The target is a SnoaL-like domain-containing protein from Mesorhizobium.

Target sequence: MTHELVIDIAANDLSRQTAEIMRRFNDVFQRHDPTALAELVAEDCVIENTVPAPDGARHAGKAACVALWSAIATQPGTRFDIEETFVAGDRATIRWRYFMADGNSLRGVNLMRVAGGRIVEAMGYVKG

Starting minibinder sequence: GVRLLPPFELEYEGVRFSVHAAKDPDDKAQVVLRPLNGGFSEPLYTHTLEVPNIGDLTEEEVQALVRERAERAIREIVEEERRR

Structure prediction before any mutation:
Amino acid sequence: MTHELVIDIAANDLSRQTAEIMRRFNDVFQRHDPTALAELVAEDCVIENTVPAPDGARHAGKAACVALWSAIATQPGTRFDIEETFVAGDRATIRWRYFMADGNSLRGVNLMRVAGGRIVEAMGYVKG
Amino acid sequence: GVRLLPPFELEYEGVRFSVHAAKDPDDKAQVVLRPLNGGFSEPLYTHTLEVPNIGDLTEEEVQALVRERAERAIREIVEEERRR
């Protein structure tokens, strides 16, 4: 009965792929090393950033997204604590605390979407 | 494809910024300026720099264009913040 354990490989693979992309994305910020971003980010990626209020700035296209995330990841004296990464299919949420260089912190969440093995959307929100 | 340029710092009248850029084969560089001092209205400032024939330029040449644009932008940002 070799077919009883056939799992929908597309659904499982998609969640596993998304989780691996998120792990690598989180590592960019944990290691302050943006080199993986060029692989991780889709050509048509869009970021809605956490700032400025009320809507956040929109950054469209791979070069803009990579430049933005590189600037954030490599800022001296800052760090992210990743509180949770939750993955379902082609979507993920990343809950985080961001410590600024002055020692203050804030908490936020990124709503992430992947397609074709790459990040296509990231919508950022912070607690107000 | 899209490539990160080496980041660098600039200073204008005591205010330091980090400068980050990625070049795009569509004749653009995407530039991000981050103030390293407190007191700025925005945590990041972004610009799209048009760079005609970017594929014909060395990384050093593109970096020089990014620096020139960043210097102008940083001066404008600091002067605007001081008017507030």

All structures and effects on binding are computed predictions, not measurements.

## Step 1: L4F+Q30M+R34M

Predicted affinity decreases when L4F+Q30M+R34M is applied to the starting design, which remains the reference. In a binder loop, Phe4 keeps leucine's contacts with target Val66 and Ser70 but loses Pro34. On strand 3, Met30 exchanges target Ala63 for His59 and Ala67, while Met34 lies against Ile72 and Gln75 without arginine's hydrogen bond to the latter. Binder Ser18 and His20 gain hydrogen bonds to Gln75, apparently without offsetting the cost, which cannot be assigned to one substitution.

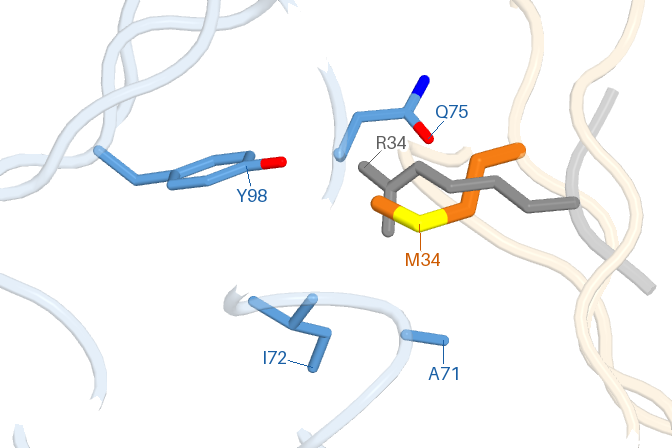
R34M is shown with the old side chain in gray, the new one in orange, and target Ala71, Ile72, Gln75 and Tyr98 in blue. In every panel, a dashed line is a polar contact in that particular model; the description keeps to bonds found in a majority of the models.

## Step 2: V32A+R34K

V32A+R34K is predicted to be severely damaging and is discarded. In the reference, binder Val32 rests on the target's helical Ala67 and Ala71, and Arg34 hydrogen-bonds to Gln75. The variant cannot be placed reliably on the target. Shortening both strand 3 side chains may remove nonpolar and polar support together.

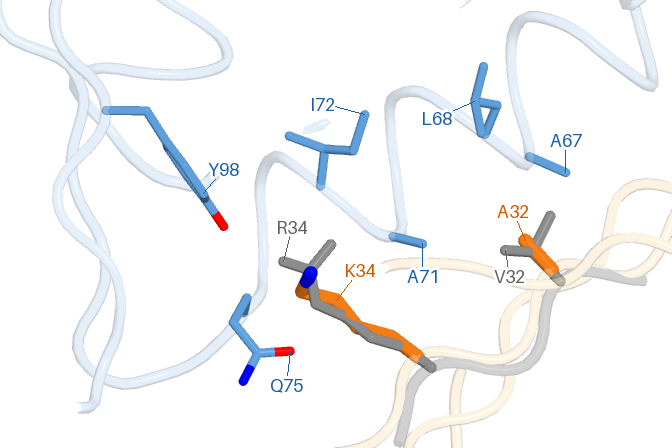
V32A+R34K is shown with target Ala67, Leu68, Ala71, Ile72, Gln75 and Tyr98.

## Step 3: Q30H+P35L

With Q30H+P35L, the modelled interaction gets much stronger, and this variant becomes the reference. Binder His30 touches target Ala63 and Ala64, as glutamine did. Further along strand 3, Pro35 had no stable contact, whereas the Leu35 backbone hydrogen-bonds to target Gln75. Replacing proline frees a backbone amide and relaxes the strand's geometry, which may allow this bond, although neither substitution is tested alone. Binder His20 also gains a hydrogen bond to target Thr74, and binder Val32 reaches Leu68.

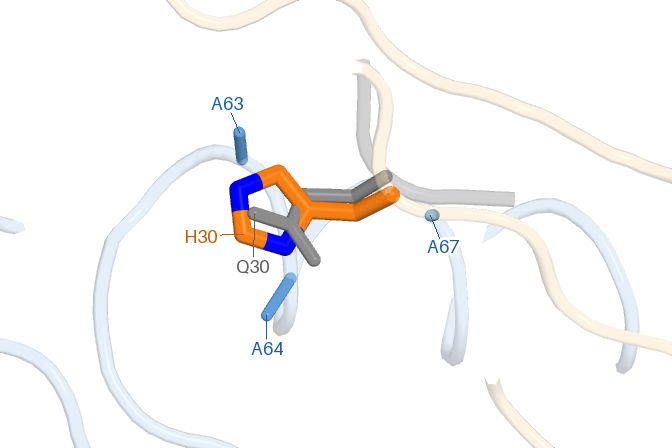
Q30H is shown beside target Ala63, Ala64 and Ala67.

## Step 4: D26E

D26E leaves predicted affinity essentially unchanged, and the reference stays. Neither acidic side chain makes a lasting target contact from this binder loop, so the extra methylene probably has nothing to act on.

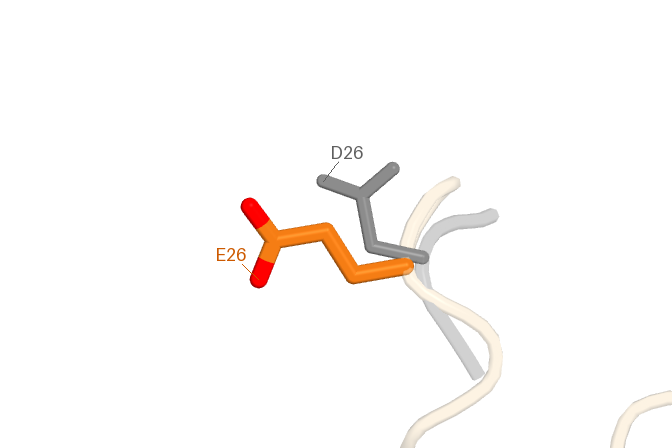
D26E is shown with no target residue near enough to draw.

## Step 5: L4A+V32E

L4A+V32E comes out far behind in the prediction and is dropped. Binder Leu4 had covered target Pro34, Val66 and Ser70, and binder Val32 had covered Ala67, Leu68 and Ala71. No dependable bound arrangement emerges for the variant. Alanine offers less nonpolar surface, and glutamate would bring a charge onto a hydrophobic patch, so either could contribute.

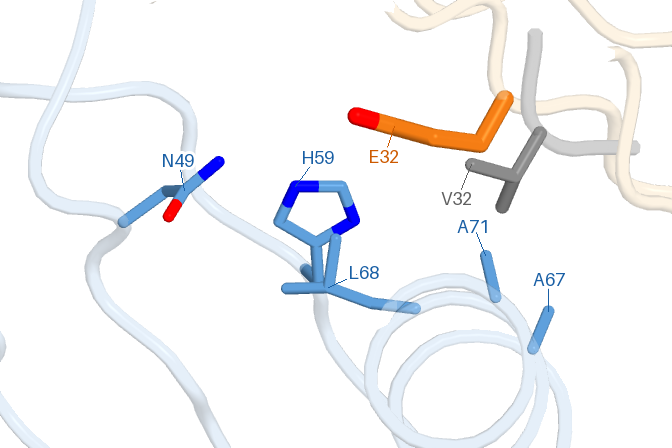
V32E is shown with target Asn49, His59, Ala67, Leu68 and Ala71.

## Step 6: A22L

A22L sharply decreases predicted affinity, so alanine is retained. On binder strand 2, Ala22 sits against target Ala63 and Ala67, whereas leucine meets Val66 and Ala67. The binder shifts, its Val2 losing target Lys62 and Val66 and its Leu4 losing Pro34. The strand seems to lie too close to the target helix to accommodate a larger side chain here.

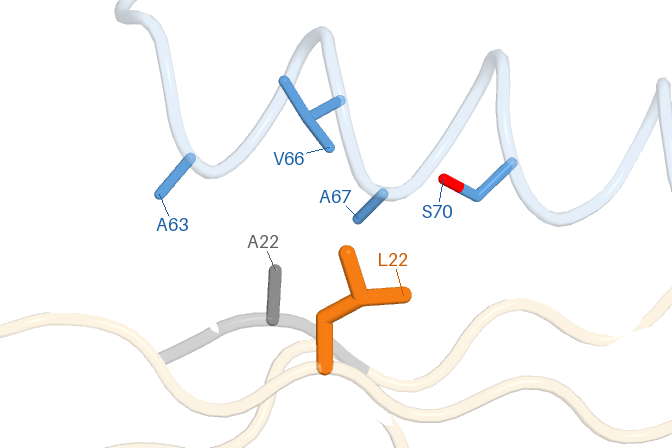
A22L is shown against target Ala63, Val66, Ala67 and Ser70.

## Step 7: V2N+H20Y

The modelled interaction gets weaker with V2N+H20Y, and neither substitution is kept. Binder Val2 had touched target Lys62, Ala63 and Val66, but the polar Asn2 finds no steady partner, and nearby Leu4 also loses its contacts. On strand 2, Tyr20 adds target Ala67 but gives up histidine's hydrogen bond to Thr74. Both the released loop and the missing bond are plausible causes.

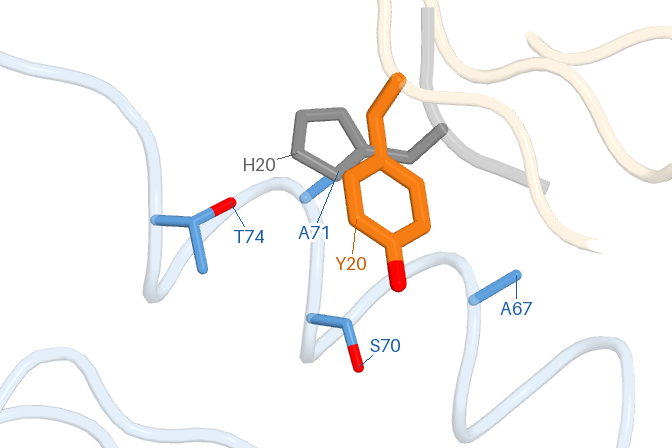
H20Y is shown with target Ala67, Ser70, Ala71 and Thr74.

## Step 8: E9R

E9R is predicted to be highly damaging, and the reference is unchanged. Glutamate and arginine alike only graze target Pro76 from binder strand 1. The substitution reverses a charge, but the contacts do not explain the loss.

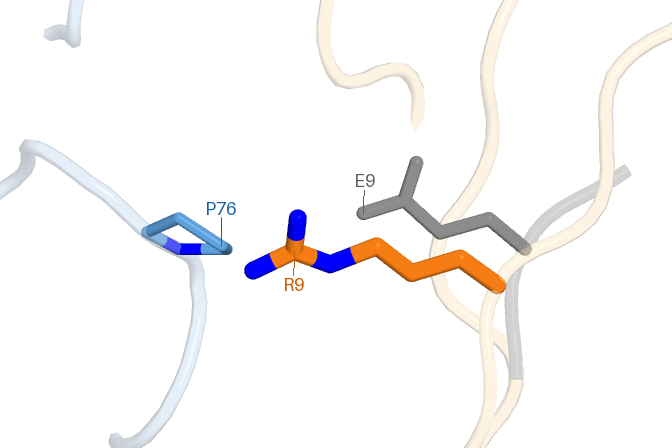
E9R is shown near target Pro76.

## Step 9: L4I+H20N+R34M

Predicted affinity increases with L4I+H20N+R34M, and all three enter the reference. Binder Ile4 holds target Pro34 and Val66, and the compact Asn20 preserves the hydrogen bond to Thr74, although both lose Ser70. Binder Met34 gives up arginine's hydrogen bonds to target Gln75 and Tyr98 and lies along Ala71, Ile72 and Gln75, a partly nonpolar surface that may suit it. Elsewhere, binder Ser18 gains a hydrogen bond to Gln75, and binder Leu36 reaches Pro76. R34M also belongs to the unfavorable combination in step 1, and credit here goes only to the set.

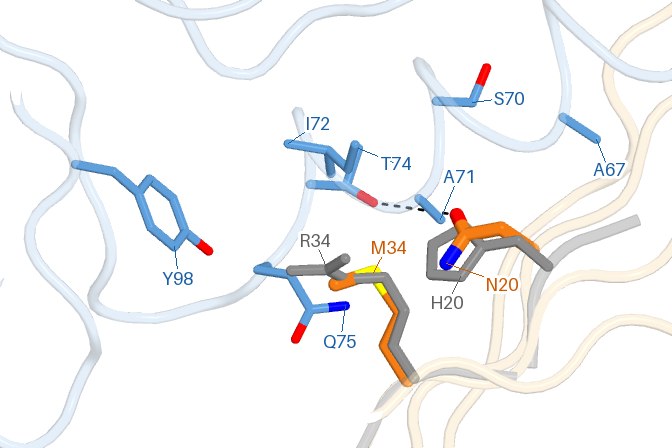
H20N+R34M is shown with target residues including Ala71, Ile72, Thr74, Gln75 and Tyr98.

## Step 10: I4Q

I4Q comes out behind in the prediction, so Ile4 stays. Glutamine maintains the binder loop's contacts with target Pro34 and Val66 and adds hydrogen bonds to the Pro34 backbone and to Ser70. These bonds may not repay the cost of stripping water from an amide at a largely nonpolar site.

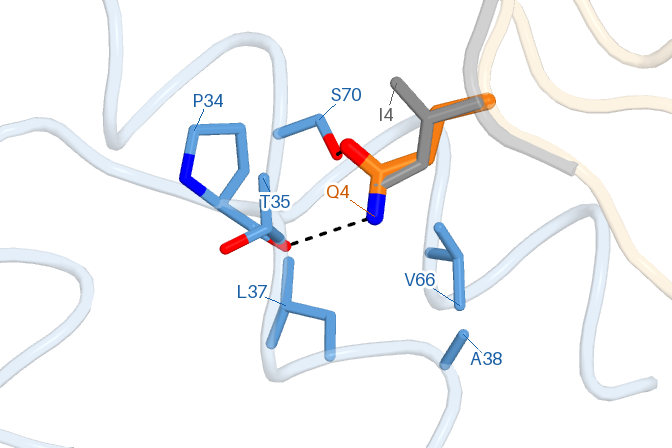
I4Q is shown with target residues including Pro34, Val66 and Ser70.

## Step 11: A22L+V32I

A22L+V32I makes the modelled interaction much weaker and is not adopted. Binder Ile32 covers the same target residues as valine, while Leu22 moves from target Val66 and Ala67 to Ala67 and Ser70. Binder Val2 loses its hold on Lys62, Ala63 and Val66. The resemblance to step 6 suggests crowding at position 22, leaving the effect of V32I itself unresolved.

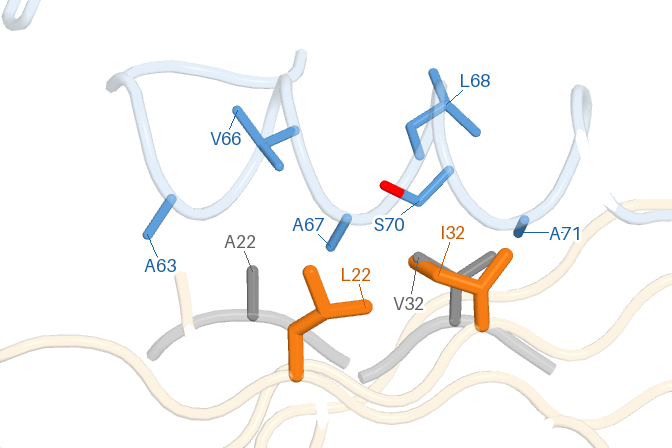
A22L+V32I is shown with target Ala63, Val66, Ala67, Leu68, Ser70 and Ala71.

## Step 12: I4V+A22I+H30W

For I4V+A22I+H30W, predicted affinity decreases steeply, and the reference stands. The shorter binder Val4 loses target Pro34 and Val66 and only brushes Ser70. Binder Ile22 adds target Ala63, Trp30 keeps histidine's partners, and Val2 loses target Lys62. Bulk at position 22 is again a likely factor, though reduced reach at position 4 may also matter.

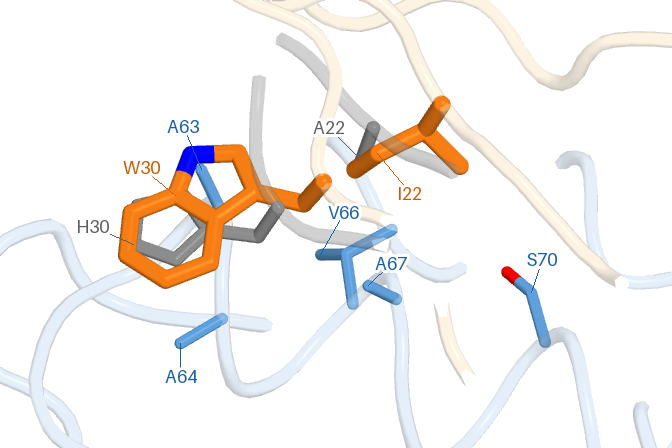
A22I+H30W is shown with target Ala63, Ala64, Val66, Ala67 and Ser70.

## Step 13: L36I

L36I is predicted to be advantageous and joins the reference. Both side chains rest on target Pro76 from binder strand 3, so the contacts do not account for the gain. One possibility is that the β-branched isoleucine steadies the strand next to Leu35, whose backbone bonds to target Gln75.

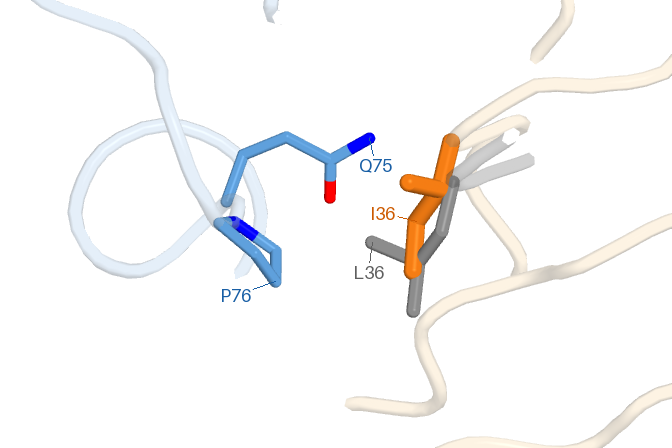
L36I is shown beside target Gln75 and Pro76.

## Step 14: P25D

P25D is predicted to be tolerated, without benefit, and is not carried forward. Neither residue engages the target from this binder loop, consistent with the neutral result at neighboring position 26.

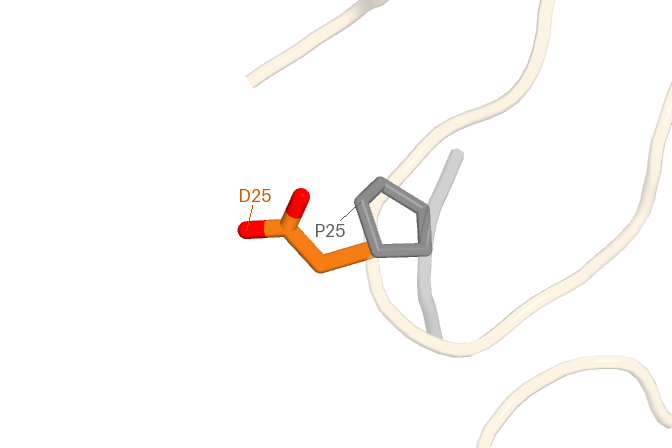
P25D is shown with no target residue within drawing range.

## Step 15: E9Q+T48A+L65R

E9Q+T48A+L65R comes out about level in the prediction, leaving the reference in place. Before and after substitution, binder position 9 only skims target Pro76, and position 48 on strand 4 only skims His59. Position 65, in the binder's helix, has no persistent contact. All three appear peripheral to the interface.

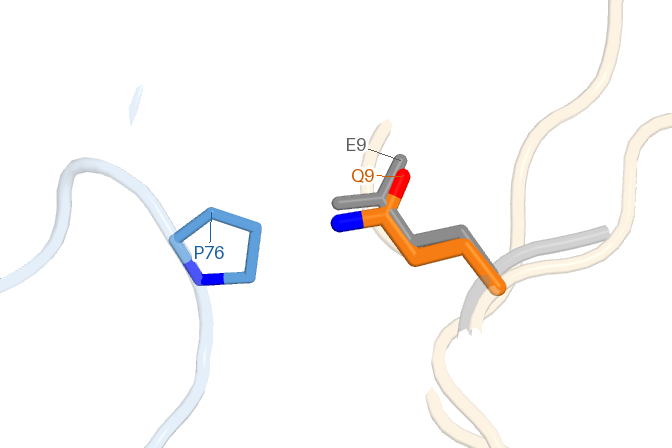
E9Q is shown near target Pro76.

## Step 16: E9Q

E9Q alone has no clear effect on predicted affinity and is not retained. Contact with target Pro76 remains marginal. Since removing the binder's negative charge here is tolerated, the loss in step 8 probably reflects something about arginine, such as its size or positive charge.

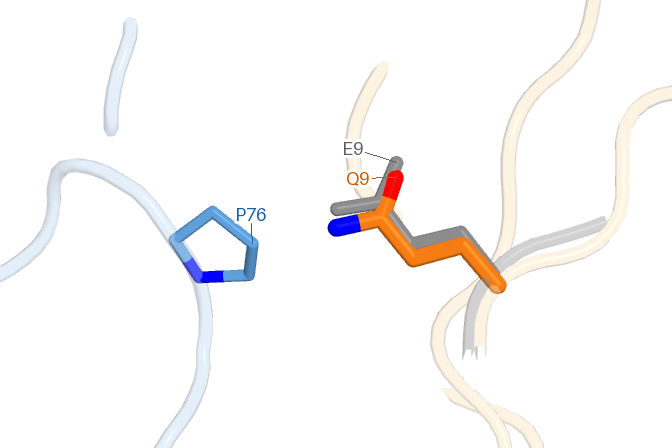
The single substitution E9Q is shown with target Pro76.

## Step 17: K28R+E60D+L65R

With K28R+E60D+L65R, the modelled interaction is about as strong as before, and the reference is kept. Binder position 28 on strand 3 and helical positions 60 and 65 form no stable target contacts in either design, which probably explains the indifference.

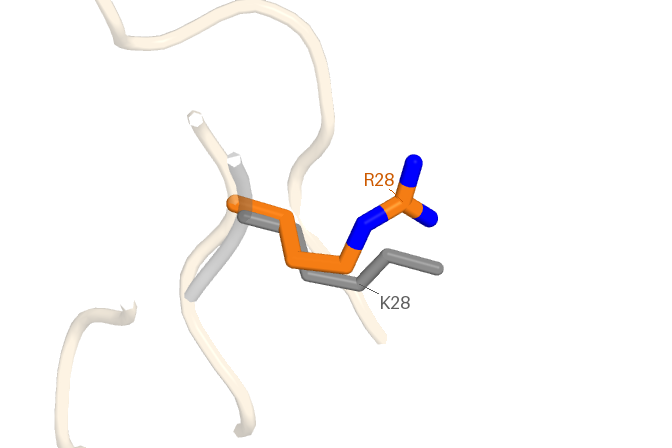
K28R is shown with no target residue close enough to include.

## Step 18: H30M+E42K

H30M+E42K is predicted to be roughly neutral and is not adopted. Binder Met30 lies on target Ala63 and Ala64 just as histidine does, suggesting that this site does not require a ring. In a binder loop, Lys42 loses glutamate's faint contact with target Val51. Binder Asn20 gains contact with target Ser70, while binder Asp24 comes near the like-charged target Glu43.

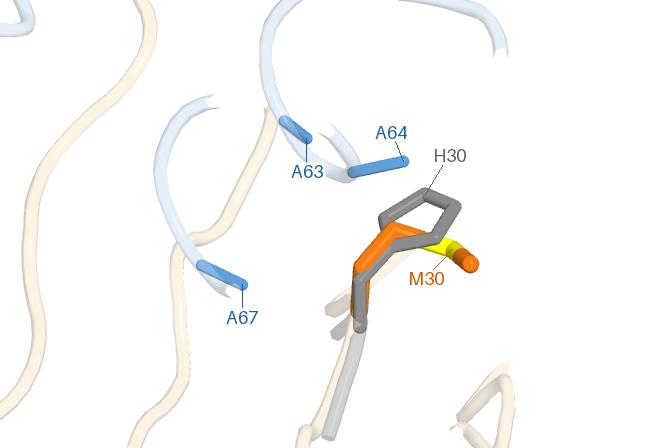
H30M is shown beside target Ala63, Ala64 and Ala67.

## Final design and target preferences

The best design is the reference from step 13. It carries L4I+H20N+Q30H+R34M+P35L+L36I, has a confidently modelled interface, and comes out far ahead of the start in the prediction.

Final sequence: GVRILPPFELEYEGVRFSVNAAKDPDDKAHVVLMLINGGFSEPLYTHTLEVPNIGDLTEEEVQALVRERAERAIREIVEEERRR

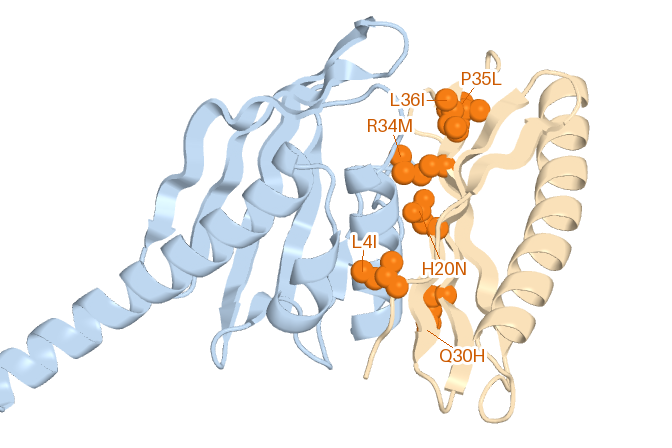
The final complex is shown with the target in pale blue, the binder in pale orange, and side chains that differ from the start as orange spheres.

The predictions favor close, mostly aliphatic coverage of the target's helical surface. Binder Val2 and Ile4 cover the area around target Val66 and Pro34, a small Ala22 fits against Val66 and Ala67, and Val32 and Met34 span Ala67 to Ile72. Binder position 30 appears to accept histidine or methionine over target Ala63 and Ala64. Beyond the helix, binder Ile36 meets target Pro76, and binder Leu44 meets Val51, Tyr98, Met100 and Leu106. The favored hydrogen bonds run from binder Asn20 to target Thr74, and from binder Ser18 and the backbone of a non-proline residue 35 to target Gln75.

On the binder, the predictions argue against bulk at position 22, arginine at 9 and glutamine at 4. Less certainly, because the evidence comes from combined substitutions, they also disfavor a polar residue at 2, a shorter or aromatic one at 4, tyrosine at 20, and a smaller or charged side chain at 32.